Nanobody variants against bacterial ribosomal protein uS15

An arginine projects from a helix of uS15, a protein of the bacterial small ribosomal subunit, and the starting nanobody meets it with both packing and hydrogen bonds. The structures and binding effects described here all come from a structure prediction model, and none was tested in a laboratory.

Target sequence: MAKKNKKAAAIKKFQSHEKDTGSSEVQVAVLSEKINTLSKHLQEHKKDVDSRMGLLKMISSRRSLLTYLERRNPERYKKLIGSLGLRK

Starting nanobody: EVQLVESGGGVVQPGGSLRLSCAASGFTSPIDIMYWYRQAAGIERELIASITSDGSPAYVDSVKGRFTISRDNSENTMYLQMNSLRAEDTGLYYCTAFKFVPTSFGYIIDYDYWGQGTLVTVSS

Computed backbone of the complex, before any changes:
């Protein structure tokens, strides 16, 4: 019982932080780092289909977060894409 | 400079077929990976298929066996042959492209041609 309650409380706390637009920017930065790492892997392993589909899903997730941020705060969006070297 | 243009969408009945095209211009070399997303109203974008410059296709389960992705590297054009279409295939279909940059790996070429997409409507 105590384990399940602690896990549920931790999940709710994490979800509360999702209201912060800085949280969206952090998620984009983390995804960008993962995307870069997996892209480097795929340069040497171009036939790794599982990694390819995983990469493309992360790109889709990042695009969704960026689209959300662009609608909510265009100026922070512009700063973020500039700081991460993204072209959109 | 670089552009991706989707075409071939339309209205079809269930069980029908459509062929989508994605033409890429402004490249001087083959694109490493080209891929399709689709988006139905009120749903998040869904990756459906990808293809490498070597012609290695990959699909998500929901379209496997019904959709066939192909590409023509001489024209940097990708195609999506969609057969046995269902109502749940209705949506906007977007293409995008990705090119590896081995020396300055800070970039995946992620084109902002999600703009209009090409609409596929499957209705009885």

Numbering is sequential along each chain and follows no antibody scheme. The arginine is target Arg52, contacted by binder Ile33 in CDR1 and Ser50, Thr52 and Ser56 in CDR2. Nearby, binder Tyr35 and Leu47 cover target Leu56, while CDR3 lies across target Ile35, Leu55 and Ile59. Each mutant is made from, and compared with, the best design so far, called the reference.

1. Q: Binder Asp112, in CDR3, only grazes target Arg63 and Lys88. What does D112Y do?
A: It is predicted to be severely damaging, and the starting design remains the reference. The mutant cannot be placed reliably on the target, so it offers no contacts to interpret. A bulky, neutral ring may be a poor replacement for a small acid beside these positively charged residues.

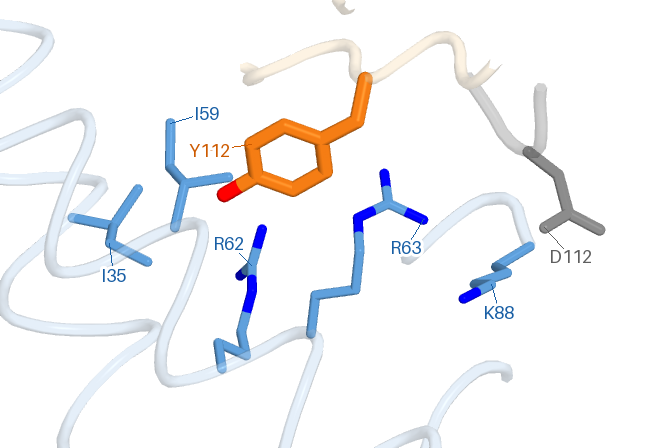
D112Y laid onto the earlier design's pose near target Ile59, Arg62, Arg63 and Lys88, with the old side chain gray, the new one orange and target residues blue. These views use one predicted model apiece and draw its polar contacts as dashes; the discussion ignores those that don't recur across predictions.

2. Q: Binder Ser56, in CDR2, hydrogen-bonds through its backbone to target Arg52. How does S56D fare?
A: It is predicted to be tolerated, with no gain, and is not kept. Asp56 retains the backbone bond and adds a salt bridge to Arg52. The pose also shifts: binder Ile109 replaces Ile108 against target Ile59, and binder Tyr111 settles against target Arg63, which loses its salt bridge to binder Asp110. These gains and losses may cancel.

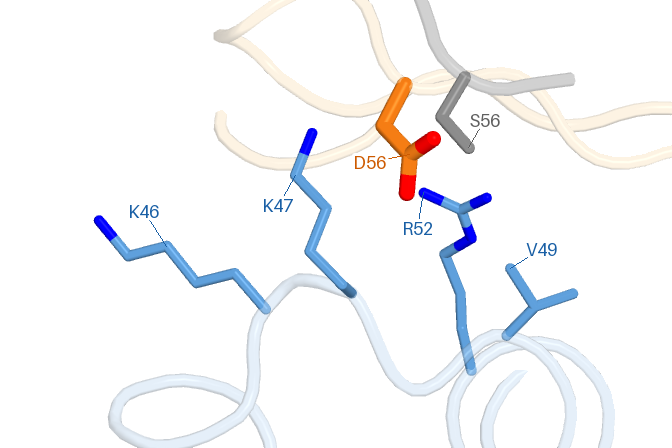
S56D with target Lys46, Lys47, Val49 and Arg52.

3. Q: Binder Pro57, in CDR2, makes only glancing contact with target Arg52. Does P57A matter?
A: Predicted binding is about the same, so the reference stands. Ala57 is just as peripheral, although the salt bridge between binder Asp110 and target Arg63 disappears. Neither the rigid proline ring nor that bridge seems essential.

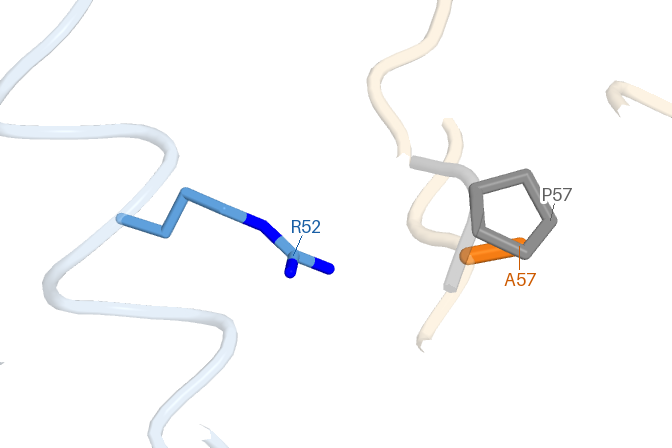
P57A beside target Arg52.

4. Q: Binder Asp110, in CDR3, rests against target Ile59 and forms the salt bridge with Arg63. What follows from D110V?
A: The substitution is predicted to strengthen binding, and this mutant becomes the reference. In a shifted pose, Val110 lies against target Ile35 and Ile59, and its backbone hydrogen-bonds to Arg62. Binder Tyr107 now meets target Asn36, while binder Ile108 leaves Ile59, contacts target Lys40 and bonds through its backbone to Asn36. A small hydrocarbon side chain probably suits the isoleucine patch better than a carboxylate, which is costly to remove from water.

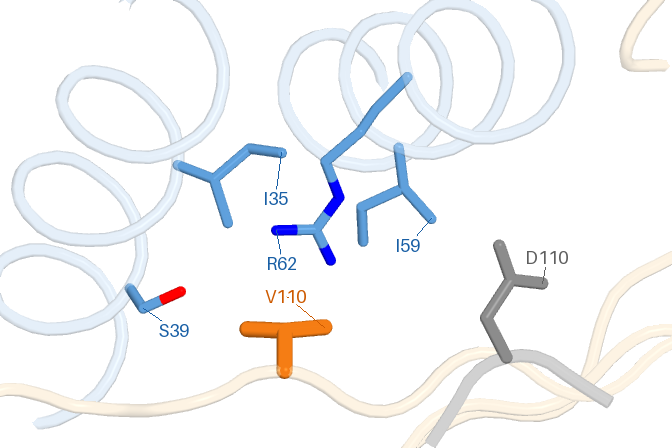
D110V, with the old binder laid onto the new pose, near target Ile35, Ser39, Ile59 and Arg62.

5. Q: Binder Val110 touches target Ile35 and Ile59, with a backbone bond to Arg62. What happens when V110I adds a carbon?
A: The mutant underperforms in silico, so valine stays. Ile110 keeps only the Ile59 contact, and neighbouring binder Tyr111 loses its hold on target Gly85 and Leu86. Since both side chains are branched and hydrophobic, size is the likely problem, with the longer one nudging the loop out of place.

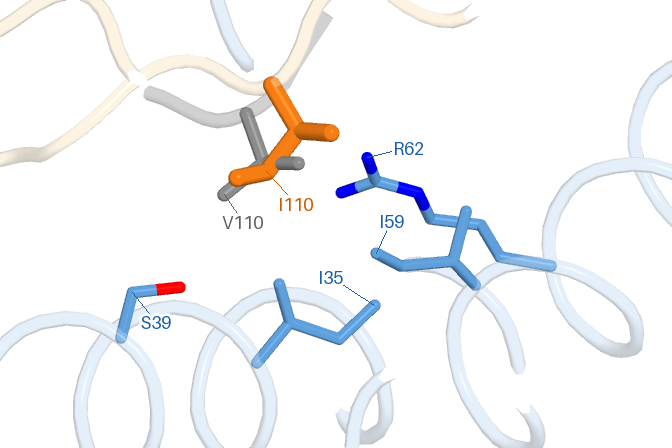
V110I among target Ile35, Ser39, Ile59 and Arg62.

6. Q: Binder Asp54, in CDR2, has no consistent contact with the target. What is the effect of D54E?
A: It is predicted to be neutral and is not carried forward. Glu54 finds no lasting partner either, and elsewhere binder Tyr111 loses contact with target Arg87. Keeping the same charge at a position outside the interface plausibly changes little.

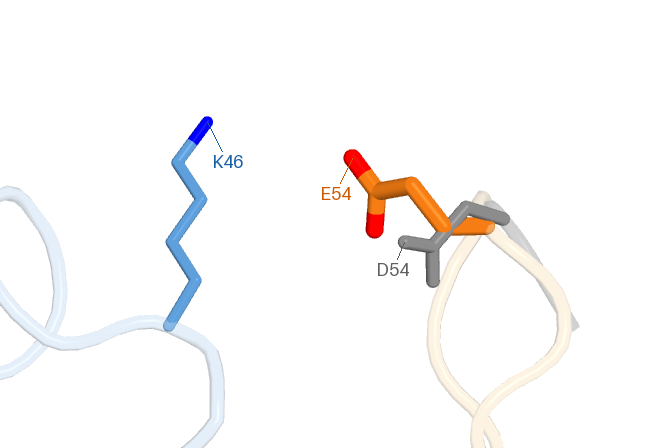
D54E with target Lys46.

7. Q: Binder Ser56 still holds target Arg52 by a backbone hydrogen bond. How does S56V compare?
A: Valine is predicted to be tolerated but no better, leaving the reference unchanged. Val56 makes the same bond. Because the main chain supplies it, exchanging a hydroxyl for a branched nonpolar group apparently costs little.

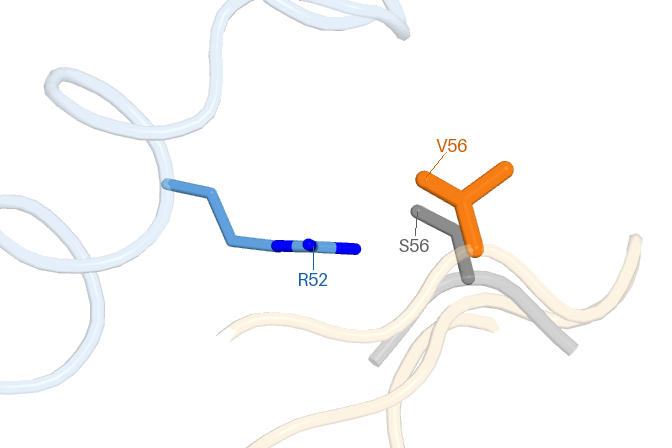
S56V beside target Arg52.

8. Q: S56N puts an amide side chain on that same binder residue, whose backbone bonds to target Arg52. What results?
A: The mutant is expected to bind about as well as the reference, and serine is retained. Asn56 preserves the backbone bond, but its amide gains no partner. Extra hydrogen-bonding groups presumably add nothing when they go unused.

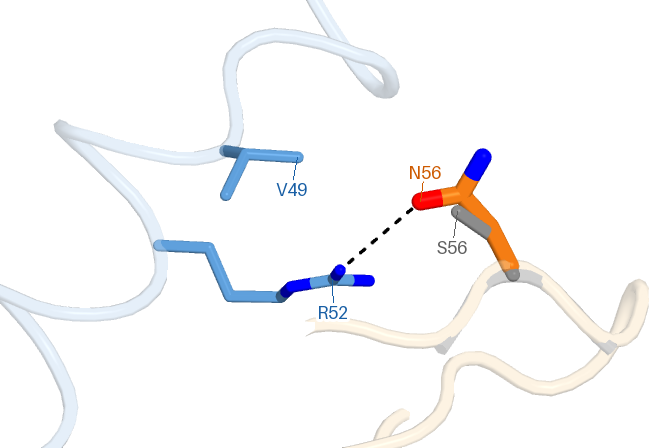
S56N with target Val49 and Arg52.

9. Q: In the current reference, binder Asp112 sits against target Ile59 and forms a salt bridge with Arg63. What does D112E do?
A: It is predicted to weaken binding greatly and is discarded. No dependable pose emerges, so the cause is uncertain. Glutamate keeps the charge but carries it one carbon farther out. Together with the tyrosine result, this suggests that the position needs aspartate's short reach, and that negative charge alone is insufficient.

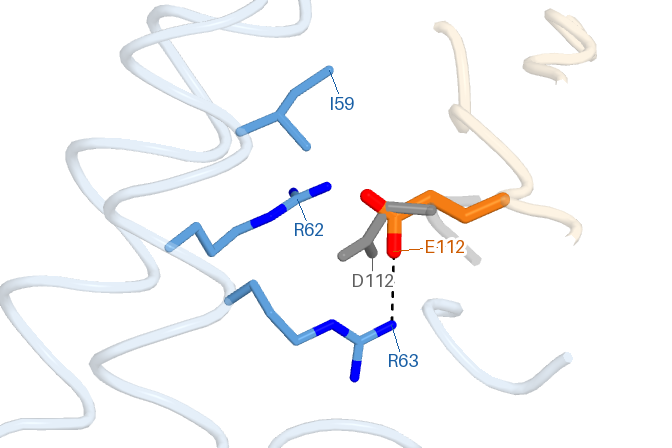
D112E near target Ile59, Arg62 and Arg63.

10. Q: Binder Ser50, in CDR2, hydrogen-bonds to target Arg52. How does S50A fare?
A: The mutant is expected to be a much weaker binder, so Ser50 stays. The prediction settles on no trustworthy arrangement of the complex. Alanine differs only in lacking the hydroxyl, which suggests that this group's bond to Arg52 is an important anchor.

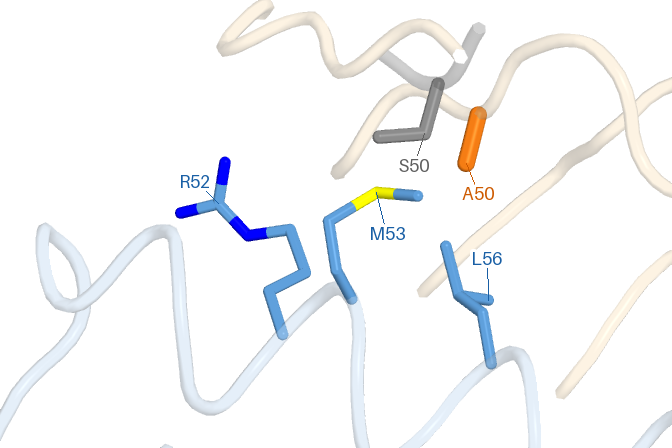
S50A with target Arg52, Met53 and Leu56.

11. Q: Binder Tyr107, in CDR3, leans on target Asn36 and hydrogen-bonds to the backbone of target Ser32. What comes of Y107H?
A: It performs about level with the reference in silico and is not adopted. His107 keeps the Asn36 contact but loses the Ser32 bond, while binder Ala58 gains contact with target Val49. A smaller ring seems adequate here, and the tyrosine's hydrogen bond looks dispensable.

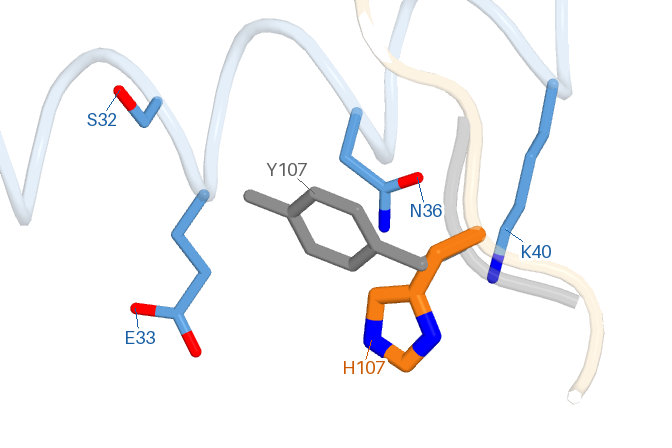
Y107H near target Ser32, Glu33, Asn36 and Lys40.

12. Q: Binder Phe98, in CDR3, presses against target Leu55, Leu56 and Ile59. What is the effect of F98L?
A: It is predicted to be highly advantageous, and the mutant, which also carries Val110, becomes the reference. Leu98 contacts only Ile59. At target Arg52, binder Ser56 gains a side-chain hydrogen bond and binder Pro57 loses a backbone one. These contacts do not readily explain so large a gain. Possibly the smaller, more flexible leucine lets the surrounding surfaces fit together with less strain.

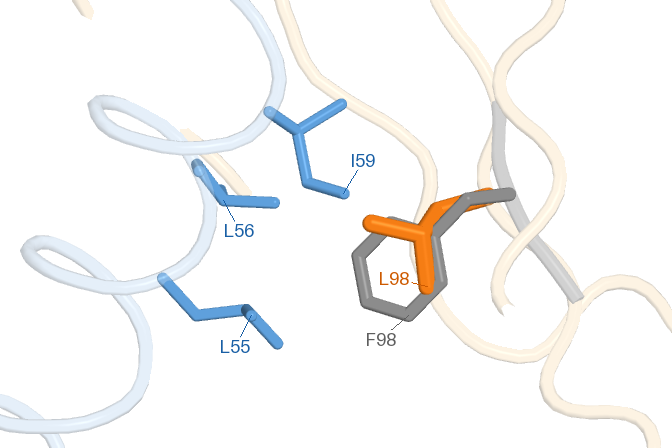
F98L with target Leu55, Leu56 and Ile59.

13. Q: Binder Tyr111, in CDR3, hydrogen-bonds to the backbone of target Gly85 and lies against Leu86, in a loop near the target's C-terminus. What happens with Y111G?
A: The mutant underperforms by a wide margin in silico and is dropped. Gly111 makes no persistent contact, and binder framework residue Trp114 parts from target Ser60. Removing the ring probably releases this edge of the interface, and glycine may also make CDR3 too mobile.

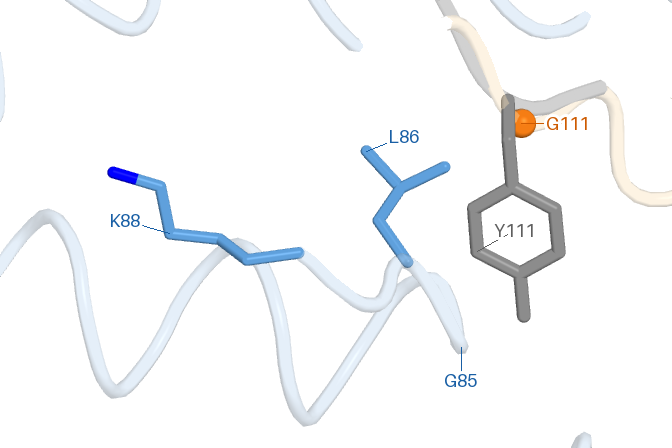
Y111G near target Gly85, Leu86 and Lys88.

14. Q: With Leu98 in place, binder Tyr107 still touches target Asn36 and bonds to the Ser32 backbone. What does Y107H do in this background?
A: It is again predicted to be tolerated without benefit, so tyrosine remains. His107 gives up the Ser32 bond, and this time it hydrogen-bonds to Asn36 as well as resting on it. The agreement between backgrounds suggests that either polar ring can serve.

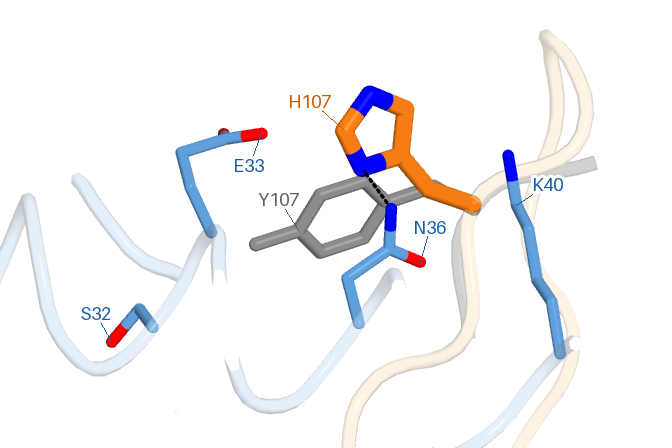
Y107H with target Ser32, Glu33, Asn36 and Lys40.

15. Q: Binder Leu98 contacts target Ile59. How does L98A compare?
A: It is predicted to weaken binding sharply, and leucine is kept. Ala98 has no stable contact with the target, and binder framework residue Tyr37 loses its hydrogen bond to the backbone of target Leu56. The position appears to have a preferred size: phenylalanine may crowd the space, whereas alanine leaves it unfilled.

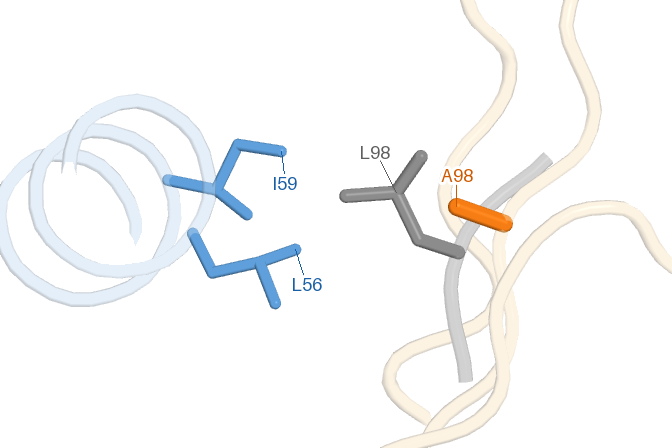
L98A near target Leu56 and Ile59.

16. Q: Binder Ser56 now hydrogen-bonds to target Arg52 through both backbone and side chain. What follows from S56T?
A: Predicted binding is essentially unchanged, and the reference stays. Thr56 keeps only the backbone bond, despite having a hydroxyl of its own. As with aspartate, valine and asparagine, the identity of this side chain seems to matter little.

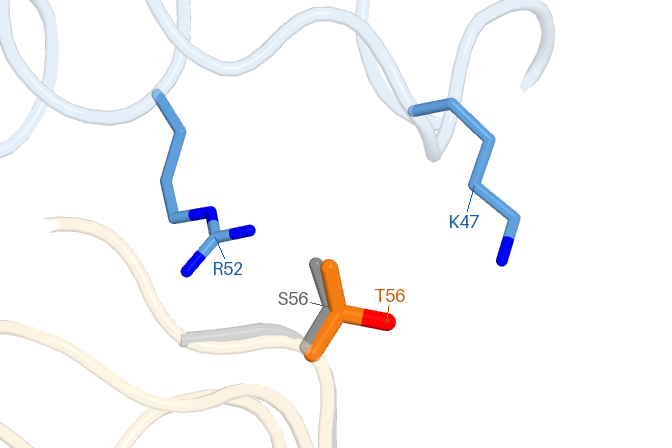
S56T with target Lys47 and Arg52.

The best design overall is mutant 12, F98L/D110V relative to the start. It is expected to be a much stronger binder than the starting nanobody, and its interface is predicted with confidence.

Final sequence: EVQLVESGGGVVQPGGSLRLSCAASGFTSPIDIMYWYRQAAGIERELIASITSDGSPAYVDSVKGRFTISRDNSENTMYLQMNSLRAEDTGLYYCTALKFVPTSFGYIIVYDYWGQGTLVTVSS

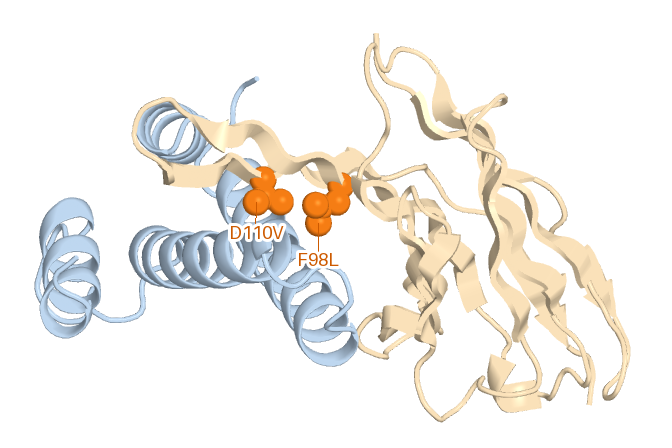
The whole final complex, with the target pale blue, the binder pale orange and the F98L/D110V side chains as orange spheres.

Against this target, the predictions favor aliphatic side chains of closely matched size on the hydrophobic helical surface: leucine at binder position 98 against target Ile59, and valine at 110 against target Ile35 and Ile59. Around that core, they favor binder Ser50 for its hydrogen bond to target Arg52, the short acid of binder Asp112 opposite target Arg63, and binder Tyr111 reaching target Gly85 and Leu86. Binder Ile33, Tyr35 and Leu47 cover target Leu56, and binder Tyr37, Arg45 and Trp114 engage target Ser60, although no substitution probes their importance.

The predictions disfavor phenylalanine or alanine at binder position 98, aspartate or isoleucine at 110, glutamate or tyrosine at 112, and removal of the Ser50 hydroxyl or the Tyr111 side chain. Binder positions 54, 56, 57 and 107 accept the substitutions tried, with no predicted gain. Where the fit appears close, even one extra carbon is predicted to be damaging, so side-chain size and shape deserve as much attention as charge.